The target is Group-Specific protein from Bacillus.

Target sequence: MNKSRIEILKMKAKRTGSRKELIDELSNIVTVSMDSFMEPESNDLFCKNLFNTLTQTSNIKNFGSTNYEENGRLSIVLLKETAKTIKFPVDQGRLFFSKGGKFEAAKLNIAELFENLEELSTISRFLTGYADFVLVGDNLEFGIVIERTEYHYEFSMWGVSTI

Starting binder sequence: MREAFEKRLKIVSDNAKDELQFYYLYYQLHKRVKDAKTREERKVAIDAFLDFFREEFPGASPKLQEAVYLLSEDVLNLPD

This is the structural model for those sequences.
């Protein structure tokens, strides 16, 4: 195996290990397995396209203040209330997880996600780190997003219908 | 100014691990600075972005770190 192949195998093994750690965190909360994750290259392309889309979004509603702890609580209330008033086009969506500059768009049951929103938002590092809340469809056909800034949080949603 | 900004972005892009890392860094910088109208607002946004960068990219290469800090300085010094 040449040097390039060895590096590729090392990267895949590290990725599998990181995914297993995430699955261990999530498995007591929601239905999740290795099948919840995309192939590494597809996942990375998906996440790249997601960040490009978010950079260009124009449907932002601001809320909260400079108080991150209060903004986290407001975010949970907003997300739960929003979920009561909309119909998702599918039963599953991809929740974004980031840690150490690595990104996973894990496919989860949307009902389970909202039943366990606080715990999932802690694991995703939205409530406890620097990550945004990002729930999107496989083709970005819908999204529920809260972007964090130091002045306020920014809420966006698309591709969902109201009840 | 656009030329200087794009040149600095290219240096960050060249030193990022991959395209995904570059797009994420740009997204995180852009969302914080897009509404800043004054140097003071840019300073607050840039400080927050650098806090984010240090927390989320502790293994960033020295070249990437330098590129990110230089880009941040250029953004801070943009005219009002």
């Amino acid at each position: 195996m040449n040097k390039s192949r060895i590096e590729i195998l090392k990267m895949k093994a590290k990725r599998t290990g990181s995914r297993k750690e995430l699955i261990d965190e999530l498995s007591n909360i929601v239905t999740v397995s290795m099948d919840s994750f995309m192939e590494p290259e597809s996942n990375d392309l998906f996440c790249k396209n997601l960040f490009n889309t978010l950079t260009q979004t124009s449907n932002i509603k601001n809320f909260g203040s400079t108080n991150y702890e209060e903004n986290g609580r407001l975010s949970i209330v907003l997300l739960k209330e929003t979920a009561k008033t909309i119909k998702f086009p599918v039963d599953q969506g991809r929740l974004f997880f980031s840690k150490g500059g690595k990104f996973e768009a894990a496919k989860l049951n949307i009902a389970e996600l909202f039943e366990n929103l606080e715990e999932l938002s802690t694991i995703s590092r939205f409530l406890t780190g620097y990550a945004d809340f990002v729930l999107v469809g496989d083709n970005l056909e819908f999204g529920i997003v809260i972007e964090r800034t130091e002045y306020h949080y920014e809420f966006s949603m698309w591709g969902v219908s109201t009840i | 100014m656009r030329e200087a900004f794009e040149k600095r972005l290219k240096i960050v892009s060249d030193n990022a691990k991959d395209e995904l890392q570059f797009y994420y860094l740009y997204y995180q910088l852009h969302k914080r600075v897009k509404d800043a109208k004054t140097r003071e607002e840019r300073k607050v946004a840039i400080d927050a972005f650098l806090d984010f960068f240090r927390e989320e990219f502790p293994g960033a290469s020295p070249k990437l770190q330098e590129a990110v800090y230089l880009l941040s300085e250029d953004v801070l010094n943009l005219p009002d």

Everything said here about binding, structures and outcomes alike, comes from computational prediction rather than measurement.

Round 1 gives the binder lysine in place of Tyr27 and alanine in place of Lys31, and scores far below the start. Tyr27 normally rests against the target's Phe51 and Leu54 and hydrogen bonds to its Asp132 and Glu147, while Lys31 forms a salt bridge with that same aspartate. The variant cannot be placed reliably on the target, perhaps because helix 2 gives up both sets of interactions at once. The start remains the working design.

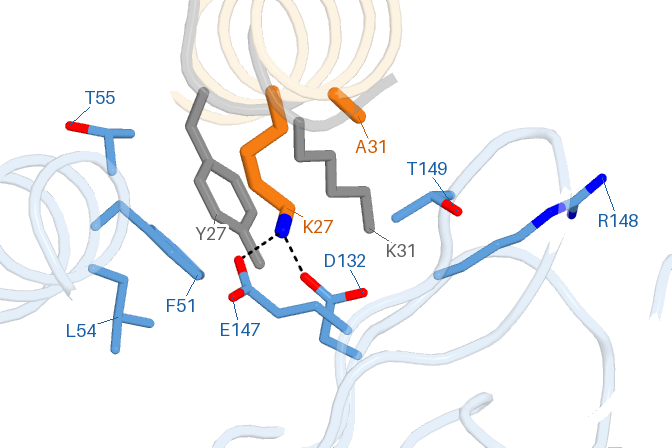
Lysine in place of Tyr27 and alanine in place of Lys31 near target Phe51, Asp132 and Glu147, with old side chains gray, new ones orange and target residues blue. Only one of the repeated predictions is pictured each time, with dashes for its possible hydrogen bonds; a bond that most other predictions lack is treated as absent in the text.

Round 2 tries leucine in place of both Tyr24 and Glu56, giving a much poorer predicted binder with no dependable docking geometry. Tyr24 had met the target's Phe51 and Phe103, and Glu56, on helix 3, had paired with target Arg125. Leucine supplies neither a ring nor a charge, so either loss could matter.

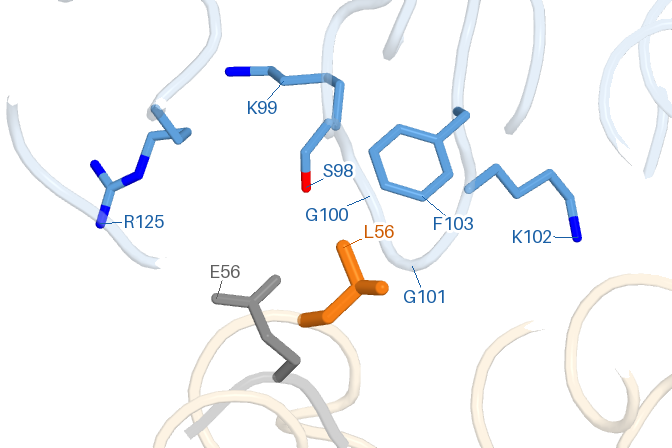
Leucine in place of Glu56, beside target Gly101 and Arg125.

In round 3, arginine in place of Glu55 and lysine in place of Glu56 are computed to be strongly unfavorable. Both glutamates had lain against target Tyr130. No trustworthy complex emerges, but swapping two acids for two bases near the target's Arg125 plausibly turns attraction into repulsion.

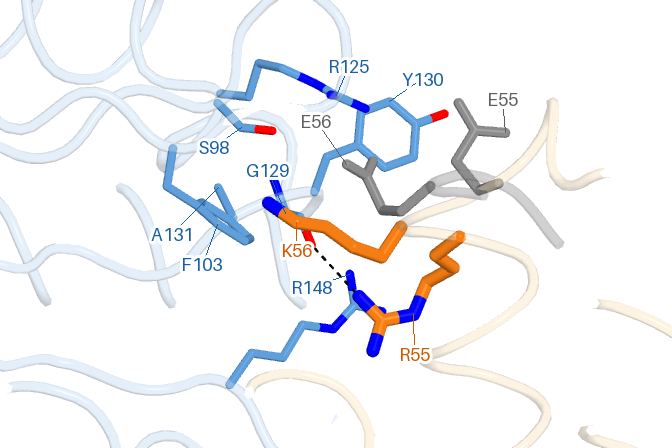
Arginine in place of Glu55 and lysine in place of Glu56, near target Arg125 and Tyr130.

Round 4, with asparagine in place of Glu19 and phenylalanine in place of Val44, scores far below the working design. Asparagine cannot keep Glu19's salt bridge to target Lys48, and phenylalanine may be awkward where valine fitted against target Glu150 and Tyr151. The binder's placement is too uncertain to check either idea.

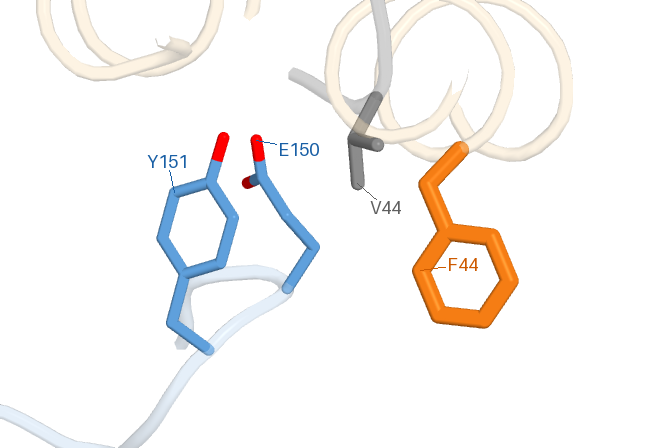
Phenylalanine in place of Val44, next to target Glu150 and Tyr151.

Round 5 puts glutamine in place of Leu20 and tyrosine in place of Lys31, and predicted binding is much poorer. Leu20 had nestled among the target's Asp44, Cys47, Lys48, Phe51 and Phe103, where the rings probably suit a hydrocarbon better than an amide. The mutation at 31 also removes the charge facing target Asp132. No clear binding mode is found.

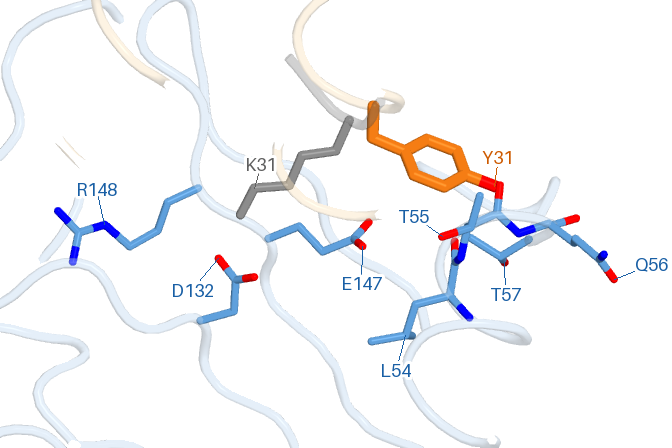
Tyrosine in place of Lys31, overlaid on the earlier pose near target Asp132, Glu147 and Arg148.

Round 6 uses phenylalanine in place of Tyr24 and asparagine in place of Lys34, a pair computed to be highly unfavorable. The new ring still touches target Phe51 and Phe103, whereas Asn34 makes no lasting contact to replace the lysine's salt bridge with target Glu154. That bridge is the more visible loss, though the missing tyrosine hydroxyl cannot be ruled out.

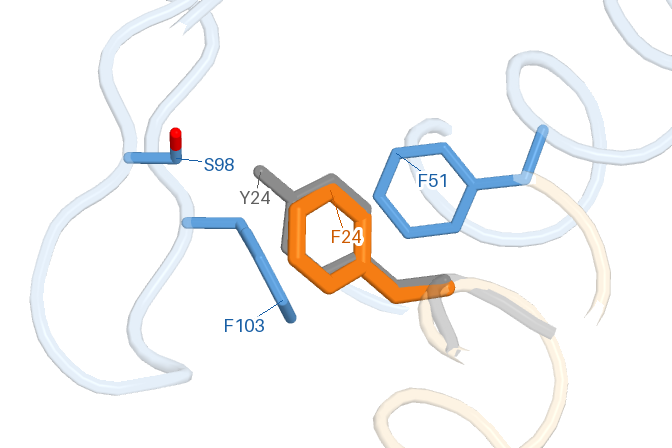
Phenylalanine in place of Tyr24, with target Phe51, Ser98 and Phe103.

Round 7 brings leucine in place of Tyr23 and tyrosine in place of Ala45, and scores above the working design. Leu23 keeps the contacts with target Lys48 and Asn52 and adds Phe51. On helix 3, Tyr45 lies against target Glu150 and Tyr151, which alanine only grazed, and binder Glu41 now packs against that target tyrosine too. Either mutation could be improving the fit, and both are carried forward.

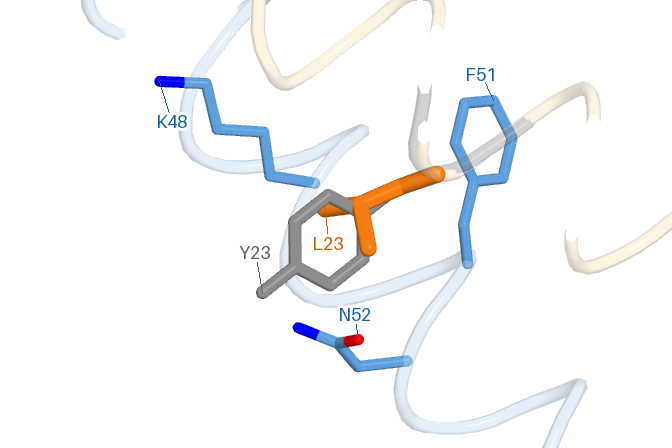
Leucine in place of Tyr23, beside target Lys48, Phe51 and Asn52.

In round 8, lysine in place of Leu20 and phenylalanine in place of Leu23 make a far poorer predicted binder than the new working design. Both leucines had touched target Lys48 and Phe51. The variant has no reliable placement, but a positive charge among hydrophobic groups and beside a target lysine is a likely liability.

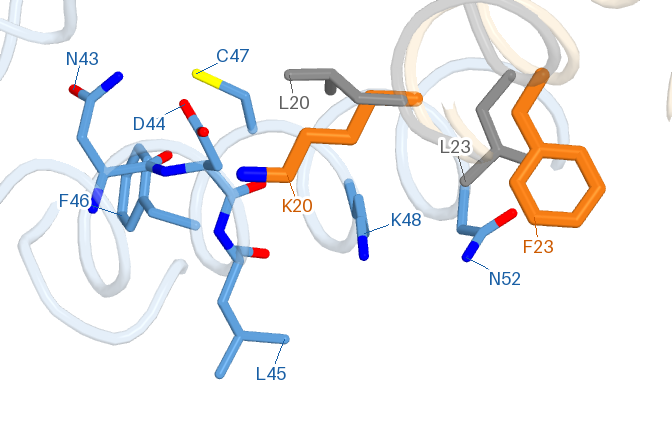
Lysine in place of Leu20 and phenylalanine in place of Leu23, overlaid on the earlier pose near target Asp44, Cys47, Lys48 and Asn52.

Round 9 tests glutamate in place of Tyr24 and serine in place of Asp35, which together score far below the working design. Removing the loop aspartate should ease repulsion from target Glu154. Any such benefit is presumably outweighed by putting an acid against target Phe51 and Phe103, although the complex is too uncertain to show this.

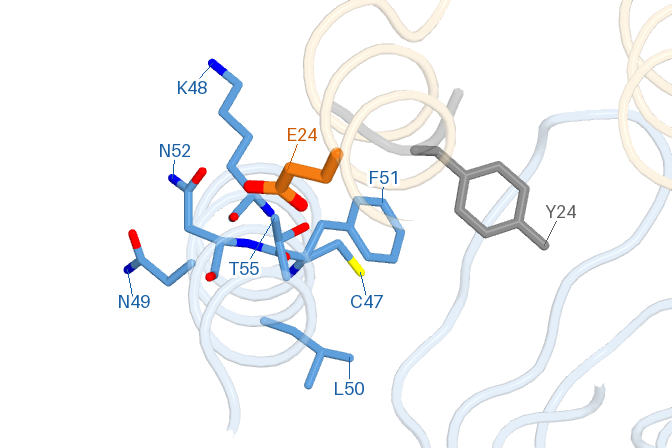
Glutamate in place of Tyr24, overlaid on the earlier pose near target Phe51.

Round 10, tyrosine in place of Lys34 plus proline in place of Asp51, is computed to be very unfavorable and yields no convincing complex. The charge that paired with target Glu154 is gone again. Asp51 only brushes target Tyr130, but proline lacks the backbone NH that a helix needs, so it could distort helix 3.

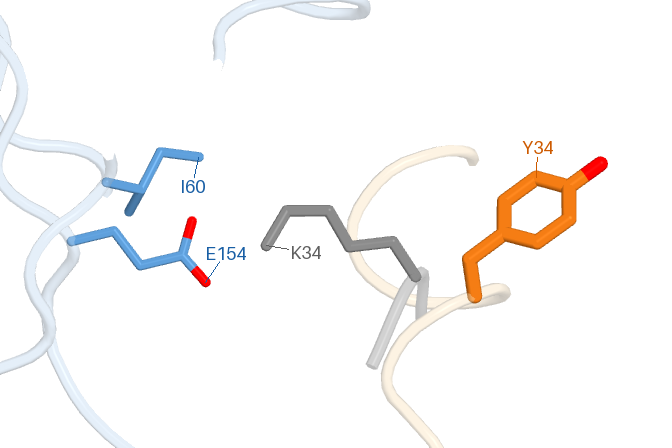
Tyrosine in place of Lys34, with target Ile60 and Glu154.

Round 11 has valine in place of Asp51 and tyrosine in place of Glu56, and is a much poorer predicted binder. Both new side chains reach target Tyr130, and Tyr56 also meets target Ser98 and Arg125. However, Glu56's salt bridge to that arginine disappears, along with hydrogen bonds to the target backbone at Gly100 and Gly101. Binder Leu23 and Phe57 lose contacts too. Added packing seems a poor trade for those polar links.

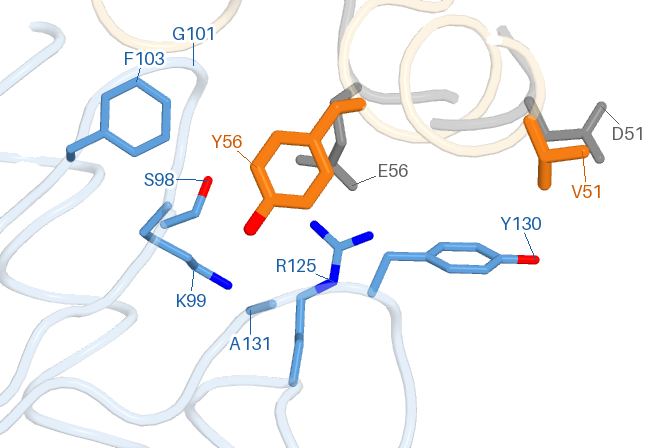
Valine in place of Asp51 and tyrosine in place of Glu56, near target Ser98, Arg125 and Tyr130.

Round 12 puts glutamate in place of Lys17 and lysine in place of Ala48, and scores far above the working design. Lys17 had no steady partner, and in the starting model it sat near the like charge of target Lys102. Glu17 forms a salt bridge with that lysine. The binder's new Lys48 packs against target Glu150 as alanine did, now with a complementary charge, though no salt bridge is seen.

Binder Gln21 also settles against target Gly101 and Phe103, hydrogen bonding to the glycine's backbone, while binder Glu19 and Tyr26 let go of target Lys48 and Thr55, respectively. Better charge matching is a reasonable explanation, but neither mutation is tested alone. Both join the working design.

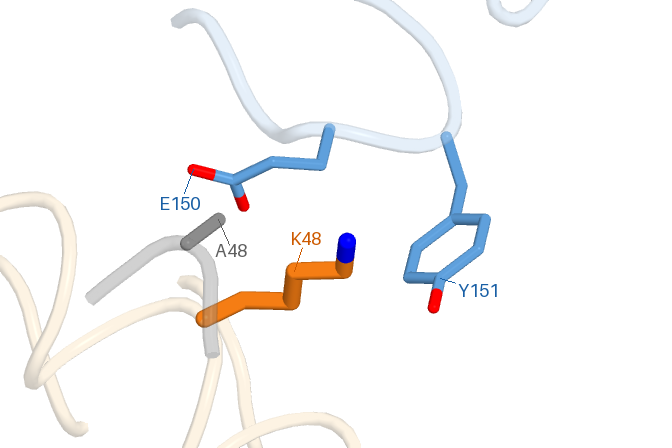
Lysine in place of Ala48, beside target Glu150 and Tyr151.

In round 13, lysine in place of Tyr24 and asparagine in place of Phe57 are computed to be sharply unfavorable, leaving the bound arrangement unresolved. In the working design, Tyr24 touches target Phe96 as well as Phe51 and Phe103, an aromatic patch unlikely to welcome a charge. The loop also loses the ring that covered target Gly101.

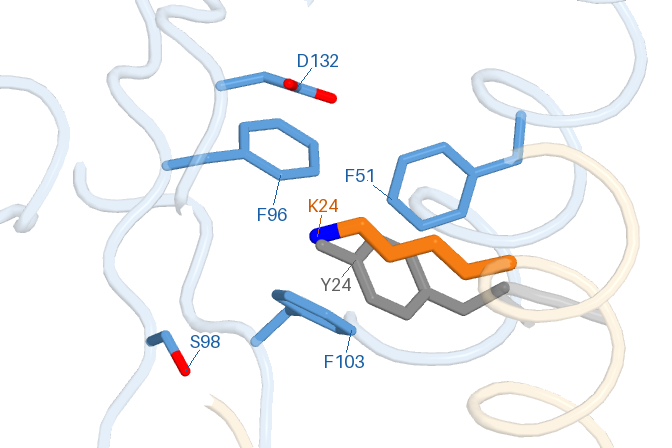
Lysine in place of Tyr24, with target Phe51, Phe96 and Phe103.

Round 14 tries phenylalanine in place of Leu20 and tryptophan in place of Phe52, scoring far below the working design. Trp52 keeps the contact with target Tyr130, but Phe20 misses target Phe103, which leucine reached. Binder Gln21 loses its packing against target Gly101 and Phe103, and Tyr24 parts from target Phe96. This suggests that the extra bulk shifts helix 2 off its seat.

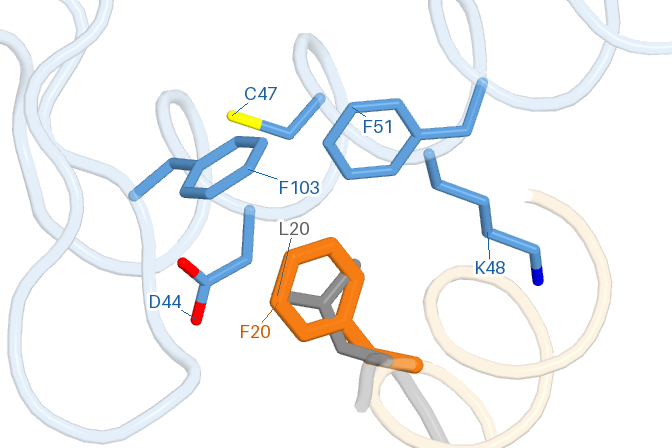
Phenylalanine in place of Leu20, with target Cys47, Phe51 and Phe103.

Round 15, with methionine in place of Gln21 and arginine in place of Glu55, scores about level with the working design. Met21 preserves the packing against target Gly101 and Phe103 without the hydrogen bond, while Arg55 adds a hydrogen bond to target Tyr130. Elsewhere, binder Arg2 gains one to target Asn52, and Glu17 loses its salt bridge. Gains and losses may cancel, and neither mutation is kept.

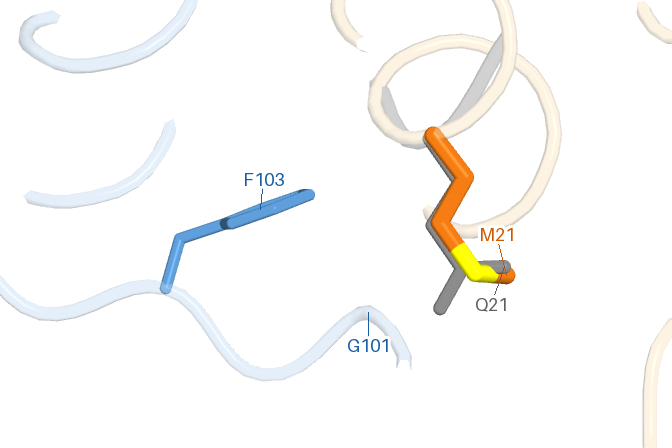
Methionine in place of Gln21, next to target Gly101 and Phe103.

Round 16 combines leucine in place of Gln21 with lysine in place of Tyr27, and the result is a poorer predicted binder. Leu21 packs where glutamine did but lacks its hydrogen bond. Lys27 turns tyrosine's hydrogen bonds with target Asp132 and Glu147 into salt bridges, and target Thr55 trades contact with binder His30 for Tyr26. The contacts alone do not explain the drop; the cost of dehydrating and immobilizing a lysine may contribute.

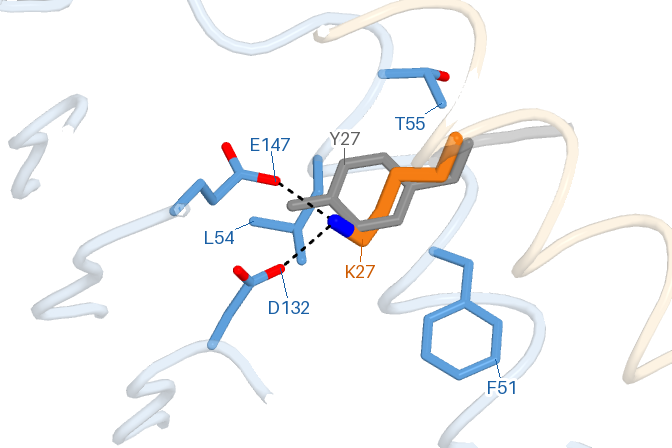
Lysine in place of Tyr27, with target Leu54, Asp132 and Glu147.

Round 17 puts aspartate in place of Gln21 and proline in place of Tyr24, which is computed to be strongly unfavorable. No credible docked structure results. Proline removes the ring facing the target's phenylalanines and may kink helix 2, while the shorter, charged aspartate is unlikely to reproduce glutamine's contacts with target Gly101 and Phe103.

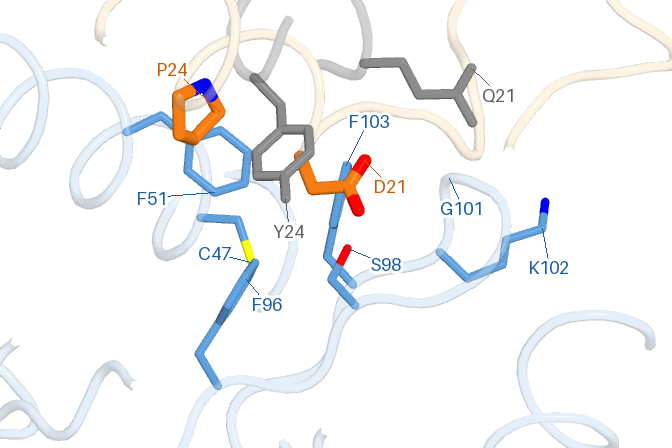
Aspartate in place of Gln21 and proline in place of Tyr24, overlaid on the earlier pose near target Phe51, Phe96, Gly101 and Phe103.

The best design overall comes from round 12 and carries Glu17, Leu23, Tyr45 and Lys48. It scores far above the start, and its interface is predicted with confidence.

Final binder sequence: MREAFEKRLKIVSDNAEDELQFLYLYYQLHKRVKDAKTREERKVYIDKFLDFFREEFPGASPKLQEAVYLLSEDVLNLPD

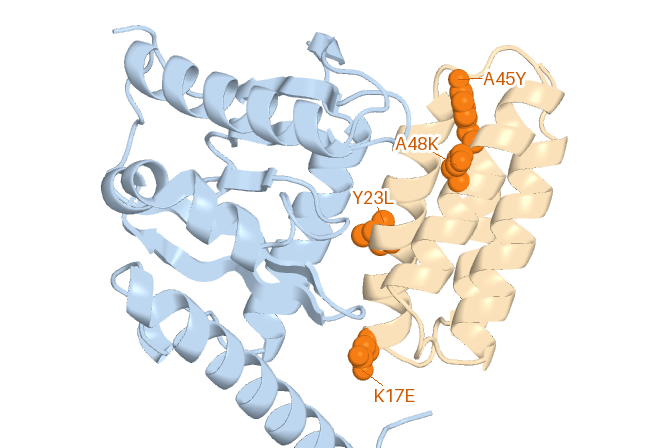
The whole final complex, with the target pale blue, the binder pale orange and side chains that differ from the start as orange spheres.

The predictions favor a binder whose helix 2 covers the target's Phe51, Phe96 and Phe103 with closely fitting, uncharged side chains: leucines at 20 and 23 and tyrosine at 24. Beside these, Tyr27 combines packing with hydrogen bonds to target Asp132 and Glu147. Around that center, they favor opposite charges, with binder Glu17 facing target Lys102, Lys31 facing target Asp132, Lys34 facing target Glu154, and Glu56 facing target Arg125. Helix 3 adds Tyr45 and Lys48 against target Tyr151 and Glu150, and Phe52 against target Tyr130. Binder positions 21 and 55 appear to allow some variation.

The predictions argue against charged side chains at 20 or 24, a polar or bulkier residue at 20, proline within either contact helix, and giving up the salt bridges at 34 and 56. Since every round changes two residues together, these preferences for individual positions remain inferences.